The site on ribosomal protein L25 (general stress protein Ctc) from Dethiosulfovibrionaceae posed a mixed chemical problem. Strands bearing hydrophobic and aromatic side chains lay beside a helix and loops rich in glycine and in charges of both signs, so an antibody Fv had to cover nonpolar surface without stranding polar groups.

Target sequence: MSENVKIILEARNETGKEVCGRLRRQGCLPVVVYGPGMKEPLLAKTDAKAAEAYLVGDFKSCQYDVTLPCGTVKTCSIKSAAKNHGTDQLLHIDFYCAE

Starting Fv: VH: EVQLVQSGAEVKKPGSSVKVSCKASGGTFDIYILSWVRQAPGQGLEWMGGILSGFGITNYAQKFQGRVTITADESTSTAYMELSSLRSEDTAVYYCARRDLGGPGPITSWGQGTLVTVSS VL: NFMLTQPHSVSESPGKTVTISCTRSSGNIGDYNVYWYQQRPGSAPTTVIYRDDKRPSGVPDRFSGSIDSSSNSASLTISGLKTEDEADYYCQSSEGDGLYLVFGGGTKLTVL

Here is the predicted structure of the unmutated complex.
Amino acid sequence: MSENVKIILEARNETGKEVCGRLRRQGCLPVVVYGPGMKEPLLAKTDAKAAEAYLVGDFKSCQYDVTLPCGTVKTCSIKSAAKNHGTDQLLHIDFYCAE
Amino acid sequence: EVQLVQSGAEVKKPGSSVKVSCKASGGTFDIYILSWVRQAPGQGLEWMGGILSGFGITNYAQKFQGRVTITADESTSTAYMELSSLRSEDTAVYYCARRDLGGPGPITSWGQGTLVTVSS
Amino acid sequence: NFMLTQPHSVSESPGKTVTISCTRSSGNIGDYNVYWYQQRPGSAPTTVIYRDDKRPSGVPDRFSGSIDSSSNSASLTISGLKTEDEADYYCQSSEGDGLYLVFGGGTKLTVL
Repeated sequence: MSENVKIILEARNETGKEVCGRLRRQGCLPVVVYGPGMKEPLLAKTDAKAAEAYLVGDFKSCQYDVTLPCGTVKTCSIKSAAKNHGTDQLLHIDFYCAE
Repeated sequence: EVQLVQSGAEVKKPGSSVKVSCKASGGTFDIYILSWVRQAPGQGLEWMGGILSGFGITNYAQKFQGRVTITADESTSTAYMELSSLRSEDTAVYYCARRDLGGPGPITSWGQGTLVTVSS
Repeated sequence: NFMLTQPHSVSESPGKTVTISCTRSSGNIGDYNVYWYQQRPGSAPTTVIYRDDKRPSGVPDRFSGSIDSSSNSASLTISGLKTEDEADYYCQSSEGDGLYLVFGGGTKLTVL
């Protein structure tokens, strides 16, 4: 009950056109992290296969221990997870961290 | 830097609605926050609400909750703000302001503004 | 909800330095990024400071921003003041989920 799923986010320094498409081809999933505990919304990335594992069941009602690129761990929920309906491929995830 | 071009000035009657558009061109970012900010004559800047790109997540200032709808069409790079039940005090210049979250930093770009005049 | 309070007006002579304050009424000024915008009459605002103290390309280095946690305020400092700096200046911060924005009331800078 008290043990949350652990998720590790990596820094996203890639910029310019088609960055999200390139990240997905490399096996990464684009991520946005936001909420009152954030100085501003944060762009990050995570392993796409790992992301599929934690999007099981009623994942929007779960809490996650999210390790940010700076190393800080925050308790967050998944606010939404977007998919391509034609391919069922994950497009991005946004985490909300209420601190 | 992203360029933002807004739709032209409008004259509206009280009780009607207005829909202002904001089209982006130039640099491309996949995640951004687009806000609508208005300025009544001789007054300061007032945040109305905003949208997080691609997710459809919207936040509205409590003053405008129930009267404002903010949408985005990513295929045309255009955001919209619709304000309903217009009153004379809604006369203002309406700006879109976009903050890209990728790239070198979240610098805010502003549209040229759209004058909406509500007159009885 | 919180407010950002700015002086209504400030004035100073060309070549001098002016500081415009922006005080946050509740919560910590350092918990969210502060932006500063310049607006000349009849024009849209433009960004002169982002992320507390950073300048966009093309903004002169005589513009600087700072945060003072002890007074819960941000400041915009303009050194080497020029007549072209005469404008309205707004600070902006956030609350809640970081997507909810608040603007200061604005400061009219007059260069005498």

Binder residues carry HC (heavy chain) or LC (light chain) and are numbered sequentially along each chain; unprefixed residues are the target's. Every effect reflects a model's assessment of a predicted interface, so neither structures nor outcomes were measured. Each design was compared with the parent sequence, the best so far, beginning with an Fv that could not be placed reliably on the target.

## Design 1: Four loops

The predicted effect of HC D30Y + HC I57N + HC G102M + LC G96H was negative. The swaps removed a charge and two flexible glycines, but no dependable structure showed which mattered.

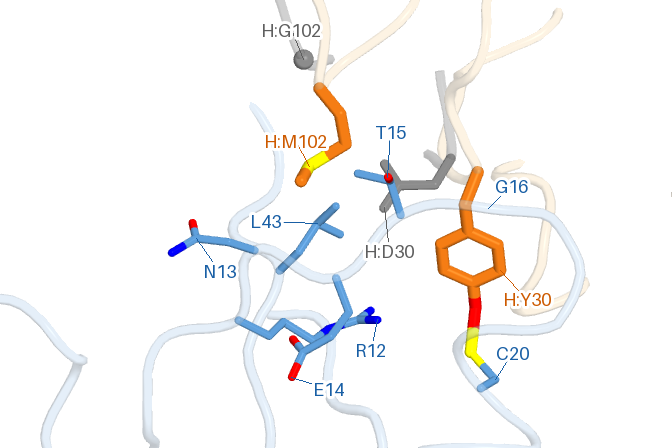
HC D30Y + HC G102M near R12, G16 and C20, with the old binder laid onto the new pose, old side chains gray, new ones orange and target residues blue. In every panel, a dashed line is a polar contact in that particular model; the description keeps to bonds found in a majority of the models.

## Design 2: CDR-L1

LC D31R + LC Y32W left predicted binding about unchanged. LC R31 hydrogen-bonded to the P36 backbone and LC W32 grazed M38 and K39, but these contacts brought no clear gain, and neither swap was kept.

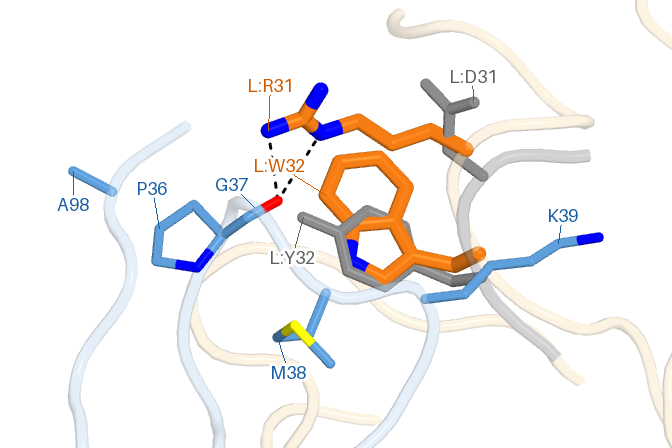
LC D31R + LC Y32W beside P36, M38 and K39.

## Design 3: CDR-H2

HC G54N + HC F55M came out roughly level in the prediction. Adding an amide and trading a ring for a flexible thioether left the placement unresolved.

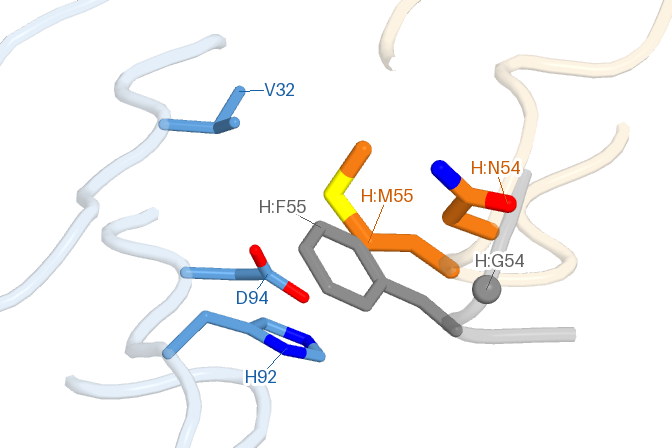
HC G54N + HC F55M with V32, H92 and D94.

## Design 4: Charged side chains

With HC D30K + HC I33D + HC L101R + LC G30R, predicted binding was weaker. Net charge rose and two hydrophobic side chains disappeared, though the complex was too uncertain to reveal a cause.

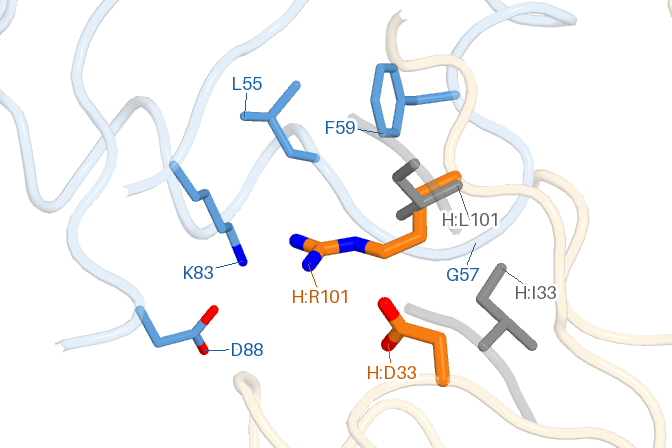
HC I33D + HC L101R near F59, K83 and D88, with the old binder laid onto the new pose.

## Design 5: Proline and branching

HC G54P + HC L101I + HC P106I + LC G96D came out behind in the prediction. Exchanging glycines and prolines can reshape loops, but there were no trustworthy contacts to test that explanation.

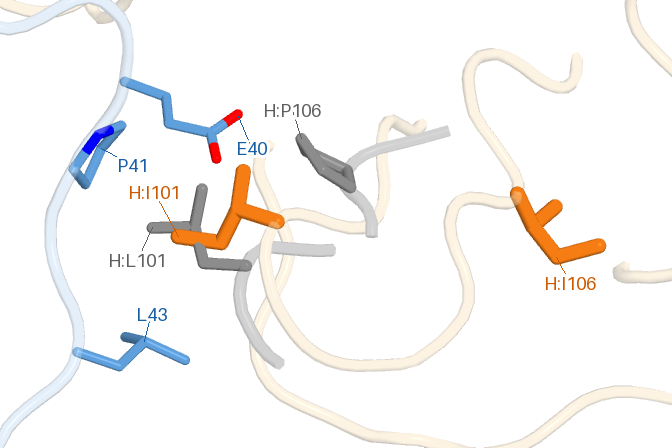
HC L101I + HC P106I beside E40, P41 and L43.

## Design 6: Redistributed aromatics

Predicted binding was weaker for HC D30W + HC F55Q + LC Y32V + LC G96M. One aromatic residue was gained and two were lost, again without an interpretable interface.

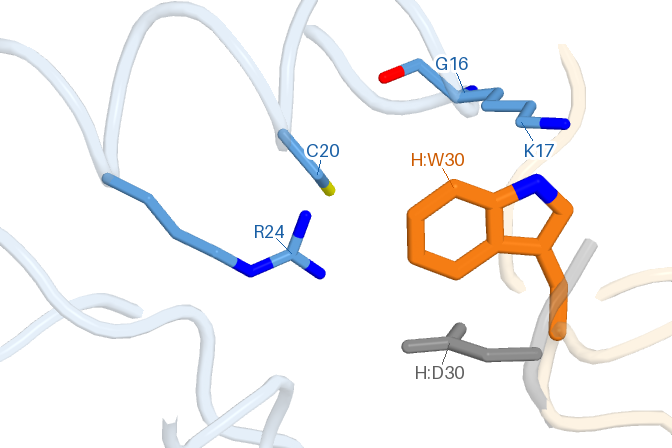
HC D30W near K17, C20 and R24, with the old binder laid onto the new pose.

## Design 7: CDR-L3 glycines

LC G96L + LC G98A had a negative predicted effect. The loop may have needed glycine's flexibility, although no reliable structure supported this. The starting Fv remained the parent sequence.

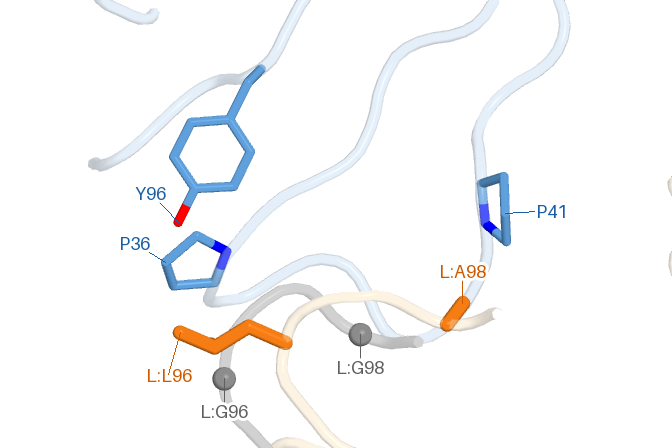
LC G96L + LC G98A with P36, P41 and Y96.

## Design 8: CDR-H1 and CDR-L1 charges

HC F29D + LC D31R came out ahead in the prediction and became the parent sequence. The Fv now had a defined placement, with HC D29 forming a salt bridge to R12 and LC R31 only brushing P36, M38 and K39. The aspartate was a plausible contributor, but neither swap was tested alone.

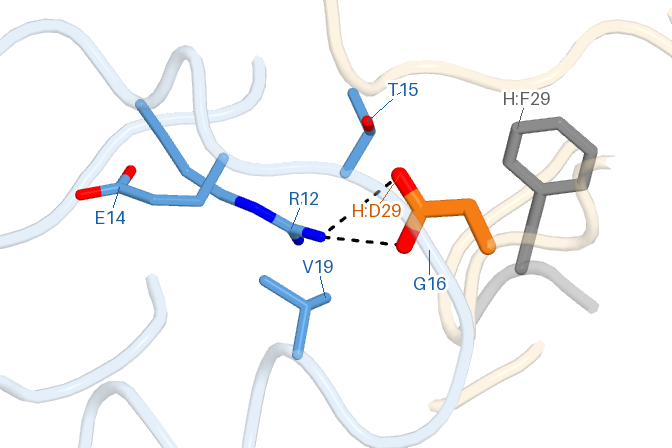
HC F29D with R12, G16 and V19.

## Design 9: CDR-H2 and CDR-L2

The predicted effect of HC G54L + LC R51Y was positive, and both swaps were carried forward. A backbone hydrogen bond from HC G54 to H92 gave way to light leucine contacts with C20 and H92. LC Y51 still lay against E40, without arginine's salt bridge.

Elsewhere, HC D29 gained contact with G16, and K39 exchanged a hydrogen bond with LC N33 for one with the LC G30 backbone. These trades did not clearly explain the gain.

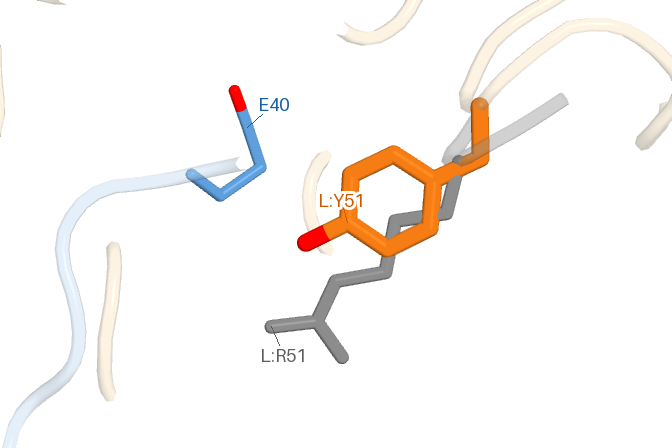
LC R51Y beside E40.

## Design 10: Two HC charges

HC D30K + HC R99Y made predicted binding far weaker, and the placement became uncertain. HC D30 had hydrogen-bonded to the backbone of E18, V19 and C20, apparently capping the start of a helix, where exposed NH groups suit a carboxylate but not lysine. Tyrosine also could not supply the salt bridge from HC R99 to E40. Either loss could have been responsible.

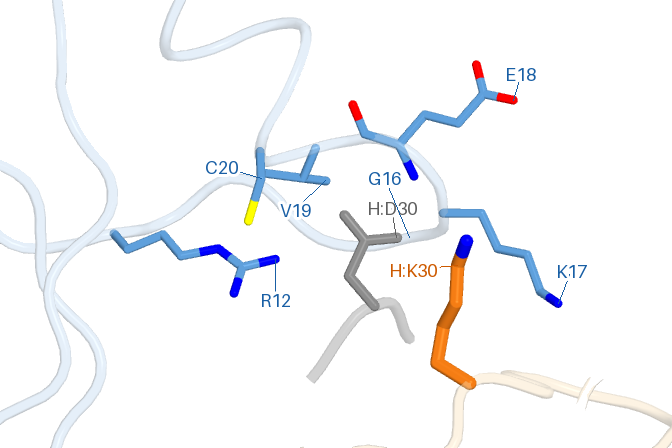
HC D30K near E18, V19 and C20, with the variant laid onto the earlier design's pose.

## Design 11: CDR-L3 side chains

LC D97L + LC L99V fell far behind in the prediction, leaving no credible complex. LC L99 had rested against Y34 and P41, which the shorter valine may have struggled to reach. LC D97 had bonded to G35 backbone to backbone, so any cost there may have involved loop shape.

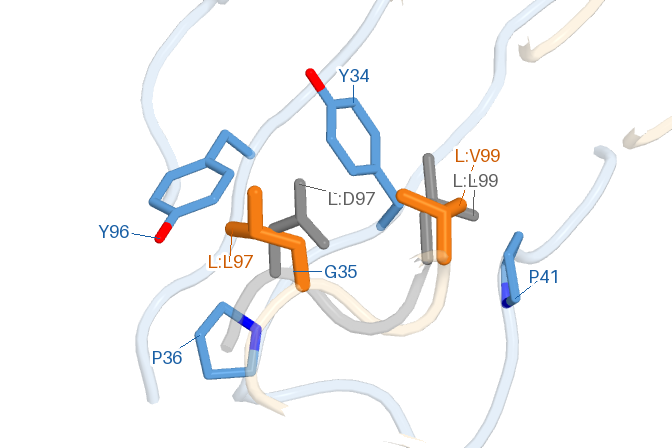
LC D97L + LC L99V with Y34, G35 and P41.

## Design 12: Beta-branched residues

For HC D30T + HC L52I, the predicted effect was strongly negative, with no settled placement. Threonine can cap a helix but lacks aspartate's charge, while isoleucine's different branching may have spoiled the fit of HC L52 against V32.

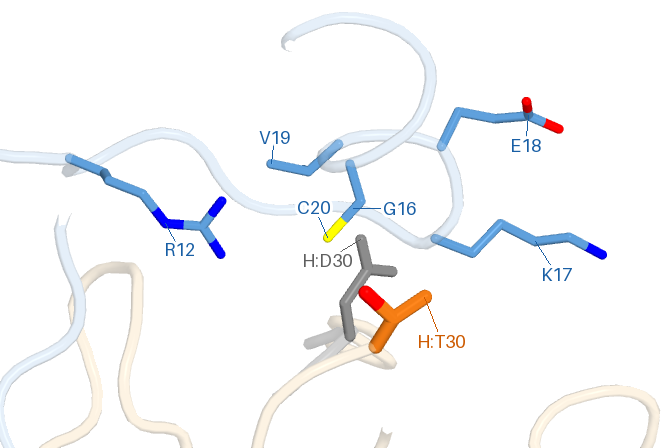
HC D30T beside E18, V19 and C20.

## Design 13: A ring and a reversion

Predicted binding was much weaker with HC D30F + LC Y51R, and the interface lost definition. Phenylalanine could not accept the backbone hydrogen bonds made by HC D30. Arginine replaced the tyrosine against E40, but it had paired with that residue in design 8, making the aspartate's loss the likelier cause.

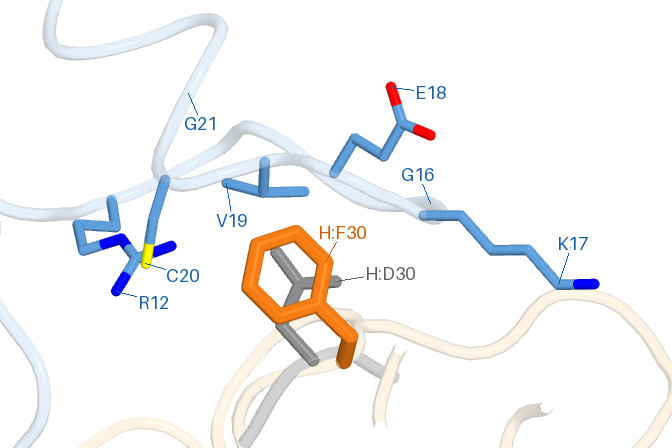
HC D30F with R12, V19, C20 and G21.

## Design 14: Serines and a tryptophan

HC T28S + HC I31W + LC N28S + LC R31S came out far ahead in the prediction and became the parent sequence. Where HC I31 had touched C20 and L43, HC W31 spread across P30, V31, V32, L43, H92 and D94 and hydrogen-bonded to D94. An indole, broad and nonpolar with one donor, seemed well matched to this surface.

The pose shifted too. HC D29 left R12 and G16, gaining hydrogen bonds to the K17 and V19 backbones. HC S28 sat more firmly against K17 than threonine had, LC S31 lost arginine's bond to P36, and LC position 28 had no steady contact before or after. The four swaps' contributions were not separated.

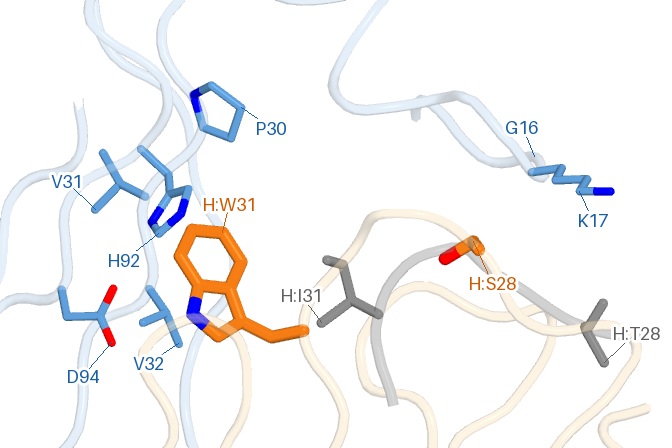
HC T28S + HC I31W with K17, V32, H92 and D94.

## Design 15: Smaller CDR-H1 residues

HC D29S + HC W31I had a large negative predicted effect. HC D29 had hydrogen-bonded to the backbone of V19, C20 and G21, whereas serine merely skimmed G16. Isoleucine returned to C20 and L43, giving up most of the strand surface and the D94 bond. New backbone bonds from HC S28 and HC D30 evidently did not compensate.

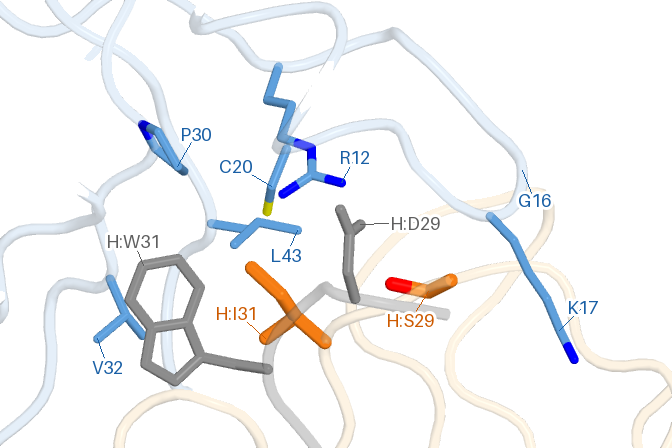
HC D29S + HC W31I with G16, C20, V32 and L43.

## Design 16: Larger side chains

With HC S28T + HC L52W + LC S31W + LC G96M, predicted binding was far weaker. The original residues had lain against K17 and Y34 or skirted the G35–K39 loop. Added bulk may have crowded these edges, but no reliable placement remained to confirm it.

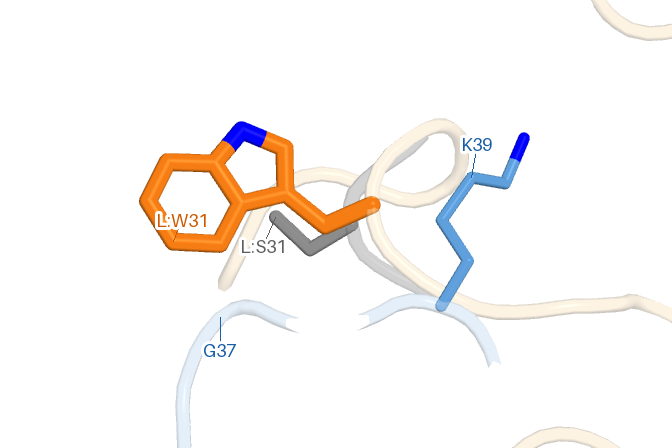
LC S31W near G37 and K39, with the variant laid onto the earlier design's pose.

## What the predictions favored

Design 14 was best overall, with far stronger predicted binding than the start. It carried HC T28S + HC F29D + HC I31W + HC G54L + LC N28S + LC D31S + LC R51Y.

Final Fv: VH: EVQLVQSGAEVKKPGSSVKVSCKASGGSDDWYILSWVRQAPGQGLEWMGGILSLFGITNYAQKFQGRVTITADESTSTAYMELSSLRSEDTAVYYCARRDLGGPGPITSWGQGTLVTVSS VL: NFMLTQPHSVSESPGKTVTISCTRSSGSIGSYNVYWYQQRPGSAPTTVIYYDDKRPSGVPDRFSGSIDSSSNSASLTISGLKTEDEADYYCQSSEGDGLYLVFGGGTKLTVL

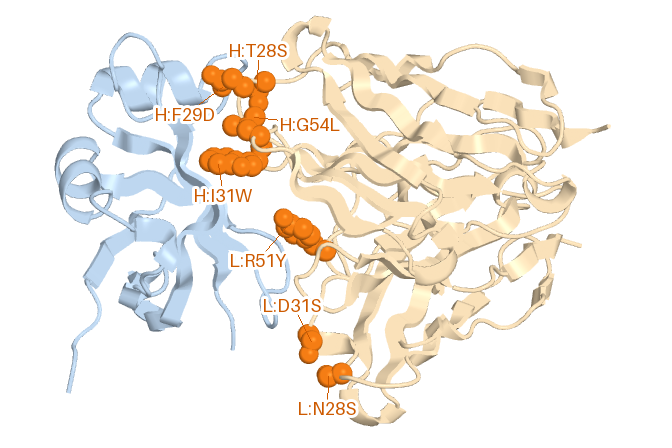
The final complex, with the target pale blue, the binder pale orange and side chains that differ from the start as orange spheres.

The predictions favored two acids followed by a large aromatic in CDR-H1: HC D29 at the helix backbone, despite nearby E18, HC D30 paired with R12, and HC W31 covering the strands while bonding to D94. Around them, aliphatic side chains met Y34 (HC L52, HC I57 and LC L99) and P41 and L43 (HC L101). HC R99 and LC D52 supplied opposite charges for E40 and K39, respectively, with LC Y51 also against E40.

The predictions disfavored replacing HC D30 or LC G96, shrinking HC positions 29 and 31 together, and disturbing HC L52, HC R99 or the LC D97 and LC L99 pair. All these cautions came from combined swaps; the case for keeping HC D30 was the best supported.